# Interface mutations in a minibinder against RsfS

Target, ribosomal silencing factor RsfS from Planctomycetota: MTSKQNTKAKQFALGVAKLARERHCTDIVVMDLTGISPATDYFVIATGTSDRQMRALADEICQDAKKQGAQRFGRAGYEQARWILLDFVEVVIHIFDTEYRDYYDLELLWGDAERLTIDY

Starting 73-residue binder: MSEEERREAELIRMARELMYDIVEELVRLQEEGGFPKRRKRGEKEESEEEREAKELMKIMKMILDGKMEEILQ

Co-folded model of the target and the binder:
Amino acid sequence: MTSKQNTKAKQFALGVAKLARERHCTDIVVMDLTGISPATDYFVIATGTSDRQMRALADEICQDAKKQGAQRFGRAGYEQARWILLDFVEVVIHIFDTEYRDYYDLELLWGDAERLTIDY
Amino acid sequence: MSEEERREAELIRMARELMYDIVEELVRLQEEGGFPKRRKRGEKEESEEEREAKELMKIMKMILDGKMEEILQ
Repeated sequence: MTSKQNTKAKQFALGVAKLARERHCTDIVVMDLTGISPATDYFVIATGTSDRQMRALADEICQDAKKQGAQRFGRAGYEQARWILLDFVEVVIHIFDTEYRDYYDLELLWGDAERLTIDY
Repeated sequence: MSEEERREAELIRMARELMYDIVEELVRLQEEGGFPKRRKRGEKEESEEEREAKELMKIMKMILDGKMEEILQ
């Protein structure tokens, strides 16, 4: 029953959201794209506090993923730290600064997608 | 691996790399040109930077919707 939604990817996405909150990100959303996107299953979207915090969070996410056997497929925006994308294929993580979060409002592009409850 | 499978894997890789390039380009555009100012609907013409950003976001959505062949034609 629980494996119908790719339980490993879901738990990874929720874990990233919790870590982002622990590292003081705001406006944290986990979107369920299963059945909607053939390219990925979950988005994690968070607003960071500074370029250094965003890069540190990105590094920590990648380190934690590696420990769980999840290899990063790609990333973008790391050096500028305005919009950092971390692609784990089944989960894509977006860390924005406030201006970029407000302008590129990714949530609206998939308004049909359910948001997961994050149990902090 | 069949030729069809190899081509599909290549298309997927190219599509994901395009997604990364889009994020990098959107950041470059904003760092060089600034975010568009808020404006009343219809009062000012959309800047070239705003138009380009909209097109890039449209491509991003097409990638994630699985329309990779339409993009990479």

The target site spans a strand surface (F73, W83, L85, D87), neighboring loops (S37, A39, W110) and a helical patch (E99, Y100, Y103). Binding effects and structures are model predictions, and experiments might show something different. Each mutant is built from and compared with the baseline, the best design so far.

## 1. V27Y and L64Y

V27Y with L64Y is predicted to impair binding. In binder helix 1, Y27 gains backbone hydrogen bonds around target R82, while binder E31 loses its salt bridge to R82. In helix 3, Y64 reaches target A39 and T40. The bulky rings may disturb more than they add.

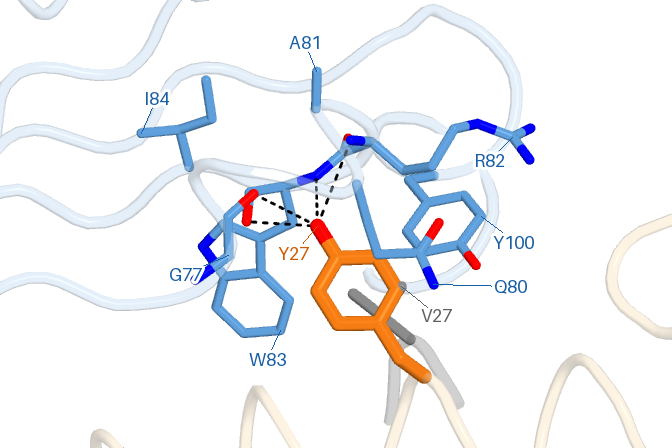
V27Y near target G77, R82 and W83, with the old side chain gray, the new one orange and target residues blue. Here and below, any dashes link polar atoms that lie close in one sampled model; the description keeps to bonds found in a majority of the models.

## 2. V27K and F35Y

Combining V27K and F35Y sharply decreases predicted affinity. Binder K27 touches only target Q80. In helix 2, Y35 leaves target E99, Y100 and Y103 to hydrogen-bond with R82. Reduced cover of the target's tyrosines plausibly contributes.

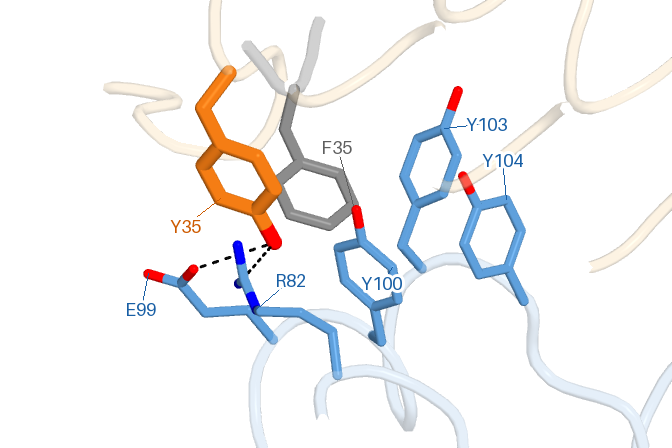
F35Y with target R82, Y100 and Y103.

## 3. M19H and E50L

The M19H, E50L mutant comes out far behind in the prediction. Binder H19 still meets target L85, and L50 in helix 3 gains contact with target Y103. Contacts explain little here, although polar histidine may suit a leucine neighbor less than methionine does.

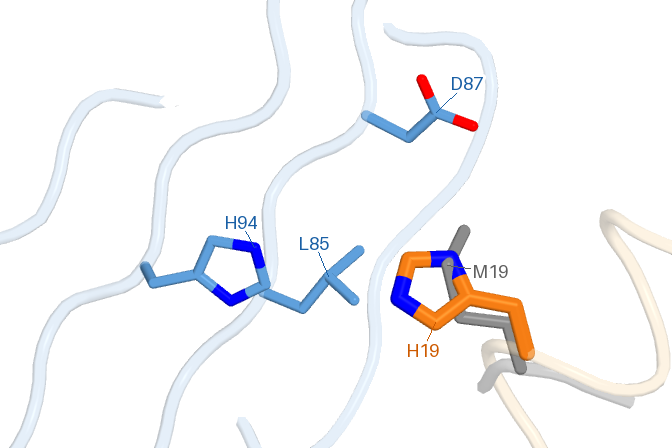
M19H beside target L85, D87 and H94.

## 4. R16W and K61F

R16W plus K61F is predicted to destabilize the complex severely. Neither new side chain can be placed reliably. In the baseline, binder R16 forms a salt bridge with target D87, and binder K61 hydrogen-bonds to the backbone of target L109. Tryptophan lacks the charge for the first role, and phenylalanine the donor for the second.

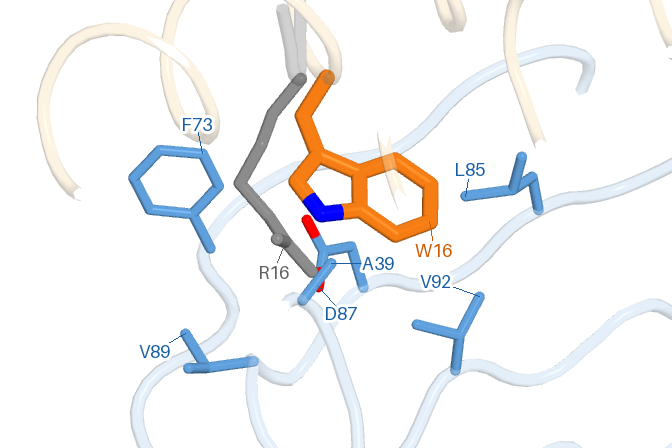
R16W with target A39, F73 and D87.

## 5. R16H and K37E

R16H with K37E leaves predicted affinity about the same. Binder H16 replaces the salt bridge to target D87 with a hydrogen bond and still bonds to the target's A39 backbone, suggesting that a neutral donor can serve. Binder position 37 has no stable target contact before or after.

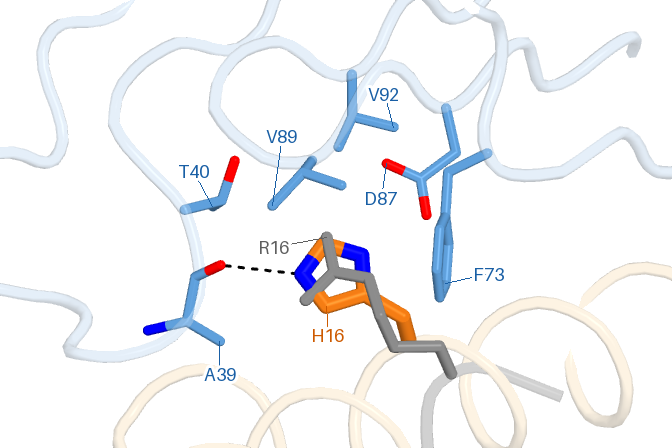
R16H among target A39, D87 and V89.

## 6. Y20F and K61H

Together, Y20F and K61H underperform greatly in silico. Binder F20 stays against the strands but lacks the hydroxyl that bonded to target D87. The shorter binder H61 touches target W110 but loses the bond to L109. Either missing hydrogen bond could be costly.

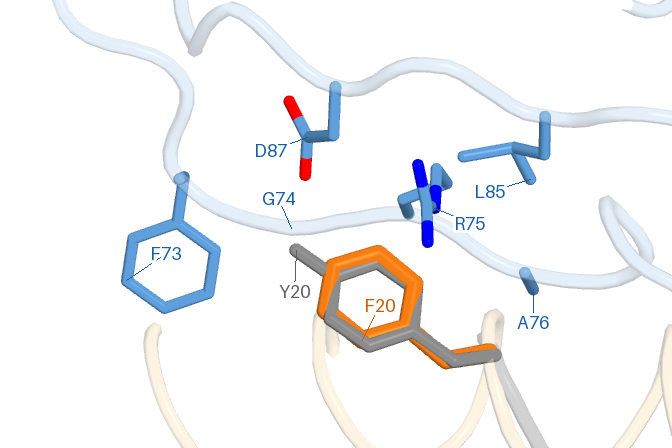
Y20F against target G74, L85 and D87.

## 7. E31D and F35W

E31D and F35W come out roughly level with the baseline in the prediction. Binder D31 preserves the polar links to target R82 and Y100. Binder W35 gives up target E99 and Y100 but hydrogen-bonds to Y103, possibly an even trade.

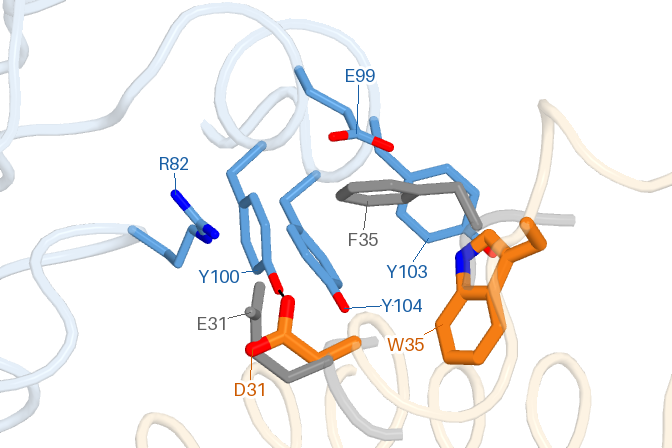
F35W and E31D near target R82, Y100 and Y103.

## 8. R16H and L64M

Pairing R16H with L64M makes little difference to predicted binding. Binder H16 again hydrogen-bonds to target D87 and A39. Binder M64 exchanges target F43 for A39 and T40 while keeping W110, so another flexible nonpolar side chain appears acceptable.

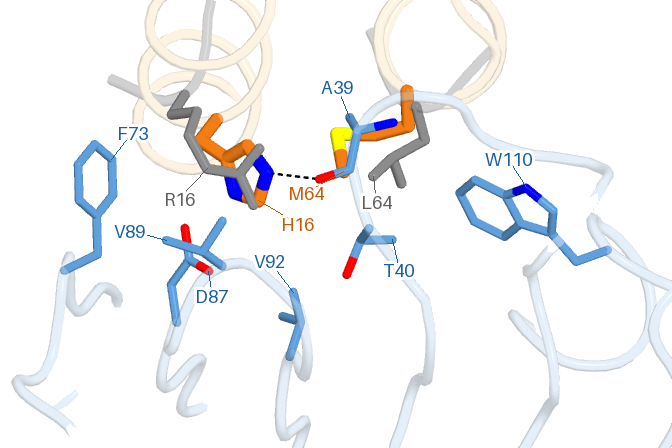
R16H and L64M with target A39, D87 and W110.

## 9. R16P and E24L

With R16P and E24L, predicted affinity decreases. Binder P16 retains only target F73, and binder L24 loses glutamate's hydrogen bond to the target's G77 backbone. Neither side chain can make polar contacts, and proline may also strain helix 1.

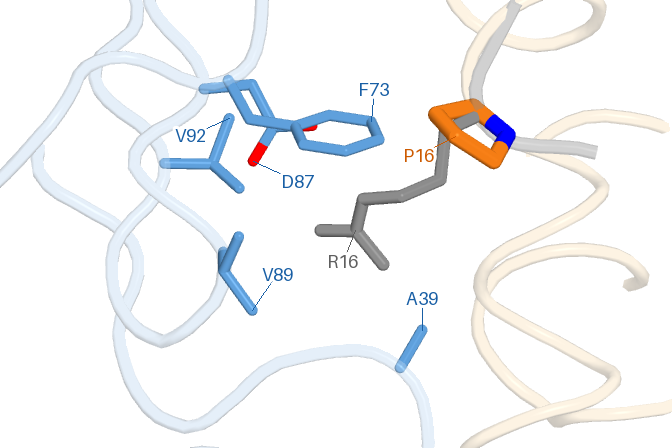
R16P near target F73, D87 and V89.

## 10. P36I and K40L

P36I with K40L is predicted to improve binding, and both mutations enter the baseline. Where binder P36 touched only target Y103, I36 also covers E99 and Y100. Binder position 40, previously disengaged, now rests against target E99 and D102, and binder E50 gains a hydrogen bond to target Y103. Broader nonpolar contact from helix 2 probably helps, though the credit cannot be divided.

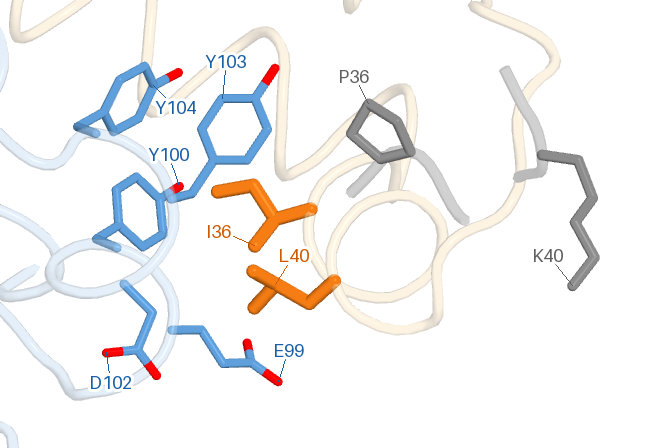
P36I and K40L against target E99, D102 and Y103, with the old binder overlaid on the new pose.

## 11. I36V and D65L

I36V plus D65L is predicted to impair binding substantially. The smaller binder V36 no longer reaches target Y100. In helix 3, L65 loses aspartate's hydrogen bond to target W110 and only grazes the surface. Either loss could account for the drop.

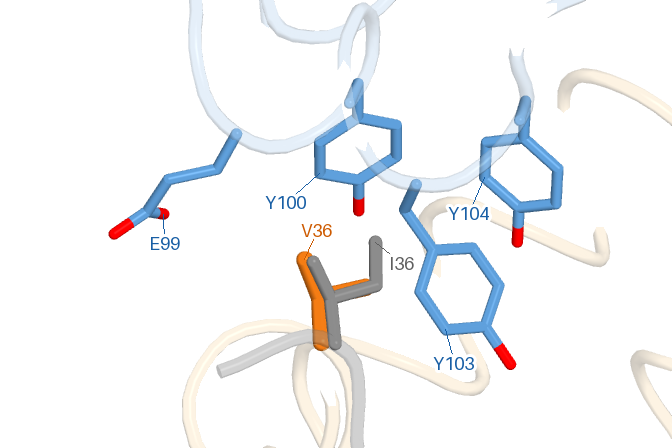
I36V beside target E99, Y100 and Y103.

## 12. V27A and F35L

The V27A, F35L mutant performs much like the baseline in silico. Binder A27 largely withdraws from target Q80, R82 and Y100, while binder L35 maintains contact with target Y103. A new hydrogen bond from binder Q30 to target Y104 may compensate.

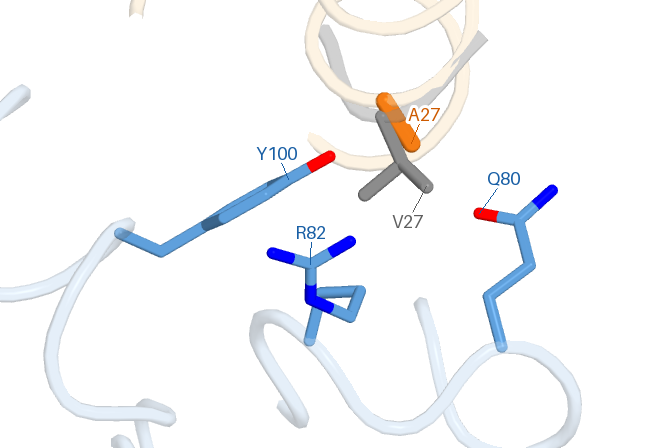
V27A facing target Q80, R82 and Y100.

## 13. V27I and I63A

V27I and I63A come out ahead in the prediction and are carried forward. Binder I27 contacts target Q80 and Y100 but not R82, and A63 gives up a glancing contact with target A39. Elsewhere, binder I12 settles against target P38 and A39, and binder K61 regains its bond to target L109. The benefit may therefore lie in how the helices sit, with neither mutation isolated.

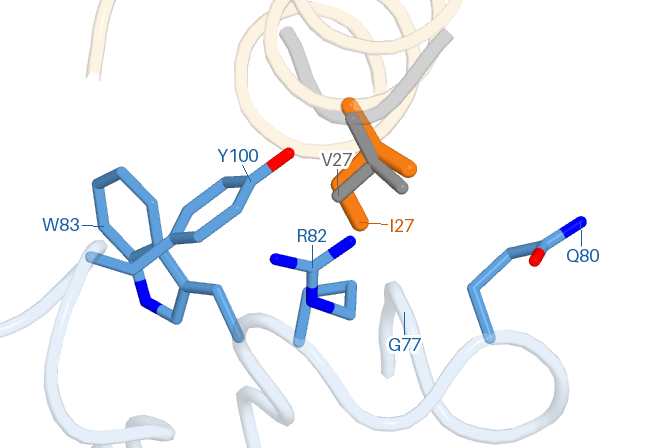
V27I near target Q80, R82 and Y100.

## 14. R16E and L26I

R16E with L26I is predicted to destabilize the complex strongly. Binder E16 places a negative charge beside target D87, where arginine formed a salt bridge. Binder I26 keeps target W83 and Y104, making charge repulsion the likelier cause.

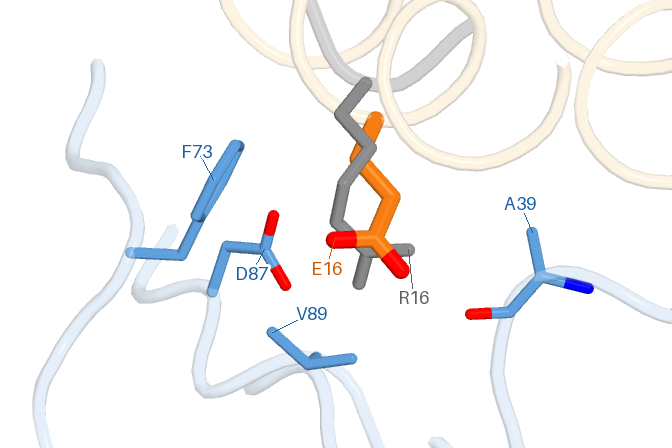
R16E with target A39, D87 and V89.

## 15. E31N and L64S

After E31N and L64S, predicted affinity is essentially unchanged. Binder E31 only brushes target Q80 in this baseline, so asparagine has little to lose. Binder S64 still touches target W110 and bonds to target S37 through its own backbone, which may explain the tolerance.

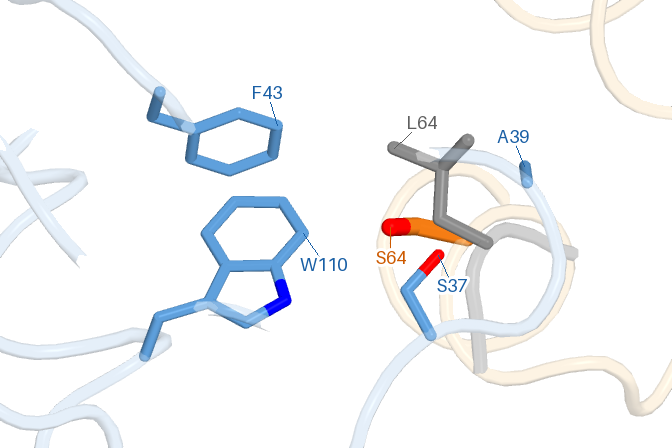
L64S near target S37, F43 and W110.

## 16. V23I and K37R

V23I with K37R neither outperforms nor underperforms appreciably in silico, so the baseline stands. Binder I23 adds target L85 to A76 and W83, and binder R37 preserves lysine's salt bridge to target E99. Both mutations conserve the existing chemistry.

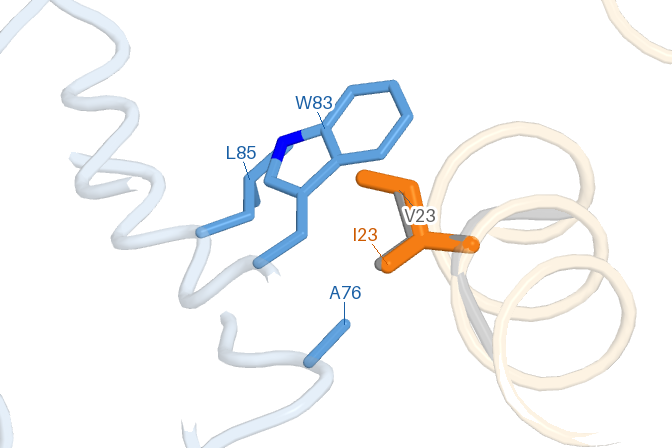
V23I against target A76, W83 and L85.

## Final design and target preferences

The best design carries V27I, P36I, K40L and I63A, and comes out far ahead of the start in the prediction, with a confidently modelled interface.

Final sequence: MSEEERREAELIRMARELMYDIVEELIRLQEEGGFIKRRLRGEKEESEEEREAKELMKIMKMALDGKMEEILQ

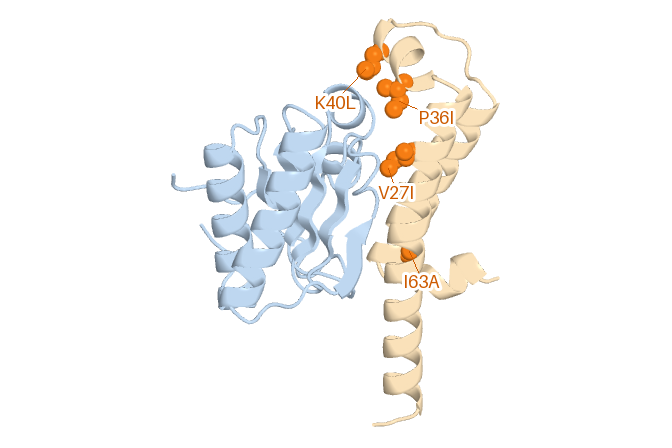
The final complex, with the target pale blue, the binder pale orange and side chains that differ from the start as orange spheres.

The predictions favor hydrogen-bond donors around target D87: arginine or histidine at binder position 16, and tyrosine at 20. Nonpolar binder residues M19, V23, L26, M57 and M60 cover target L85, W83 and Y104. The target's E99 to Y103 patch suits binder I36 with L40, while target L109 and W110 suit the polar groups of binder K61 and D65. Binder I27 and A63 are favored as a pair, and positions 31, 35, 37 and 64 accept some variation.

Binder changes to avoid include an acid, proline or tryptophan at 16, histidine at 19, lysine or tyrosine at 27, and loss of the hydrogen bonds at 20, 24, 61 or 65. Because all mutations come in pairs, these single-position preferences remain inferences.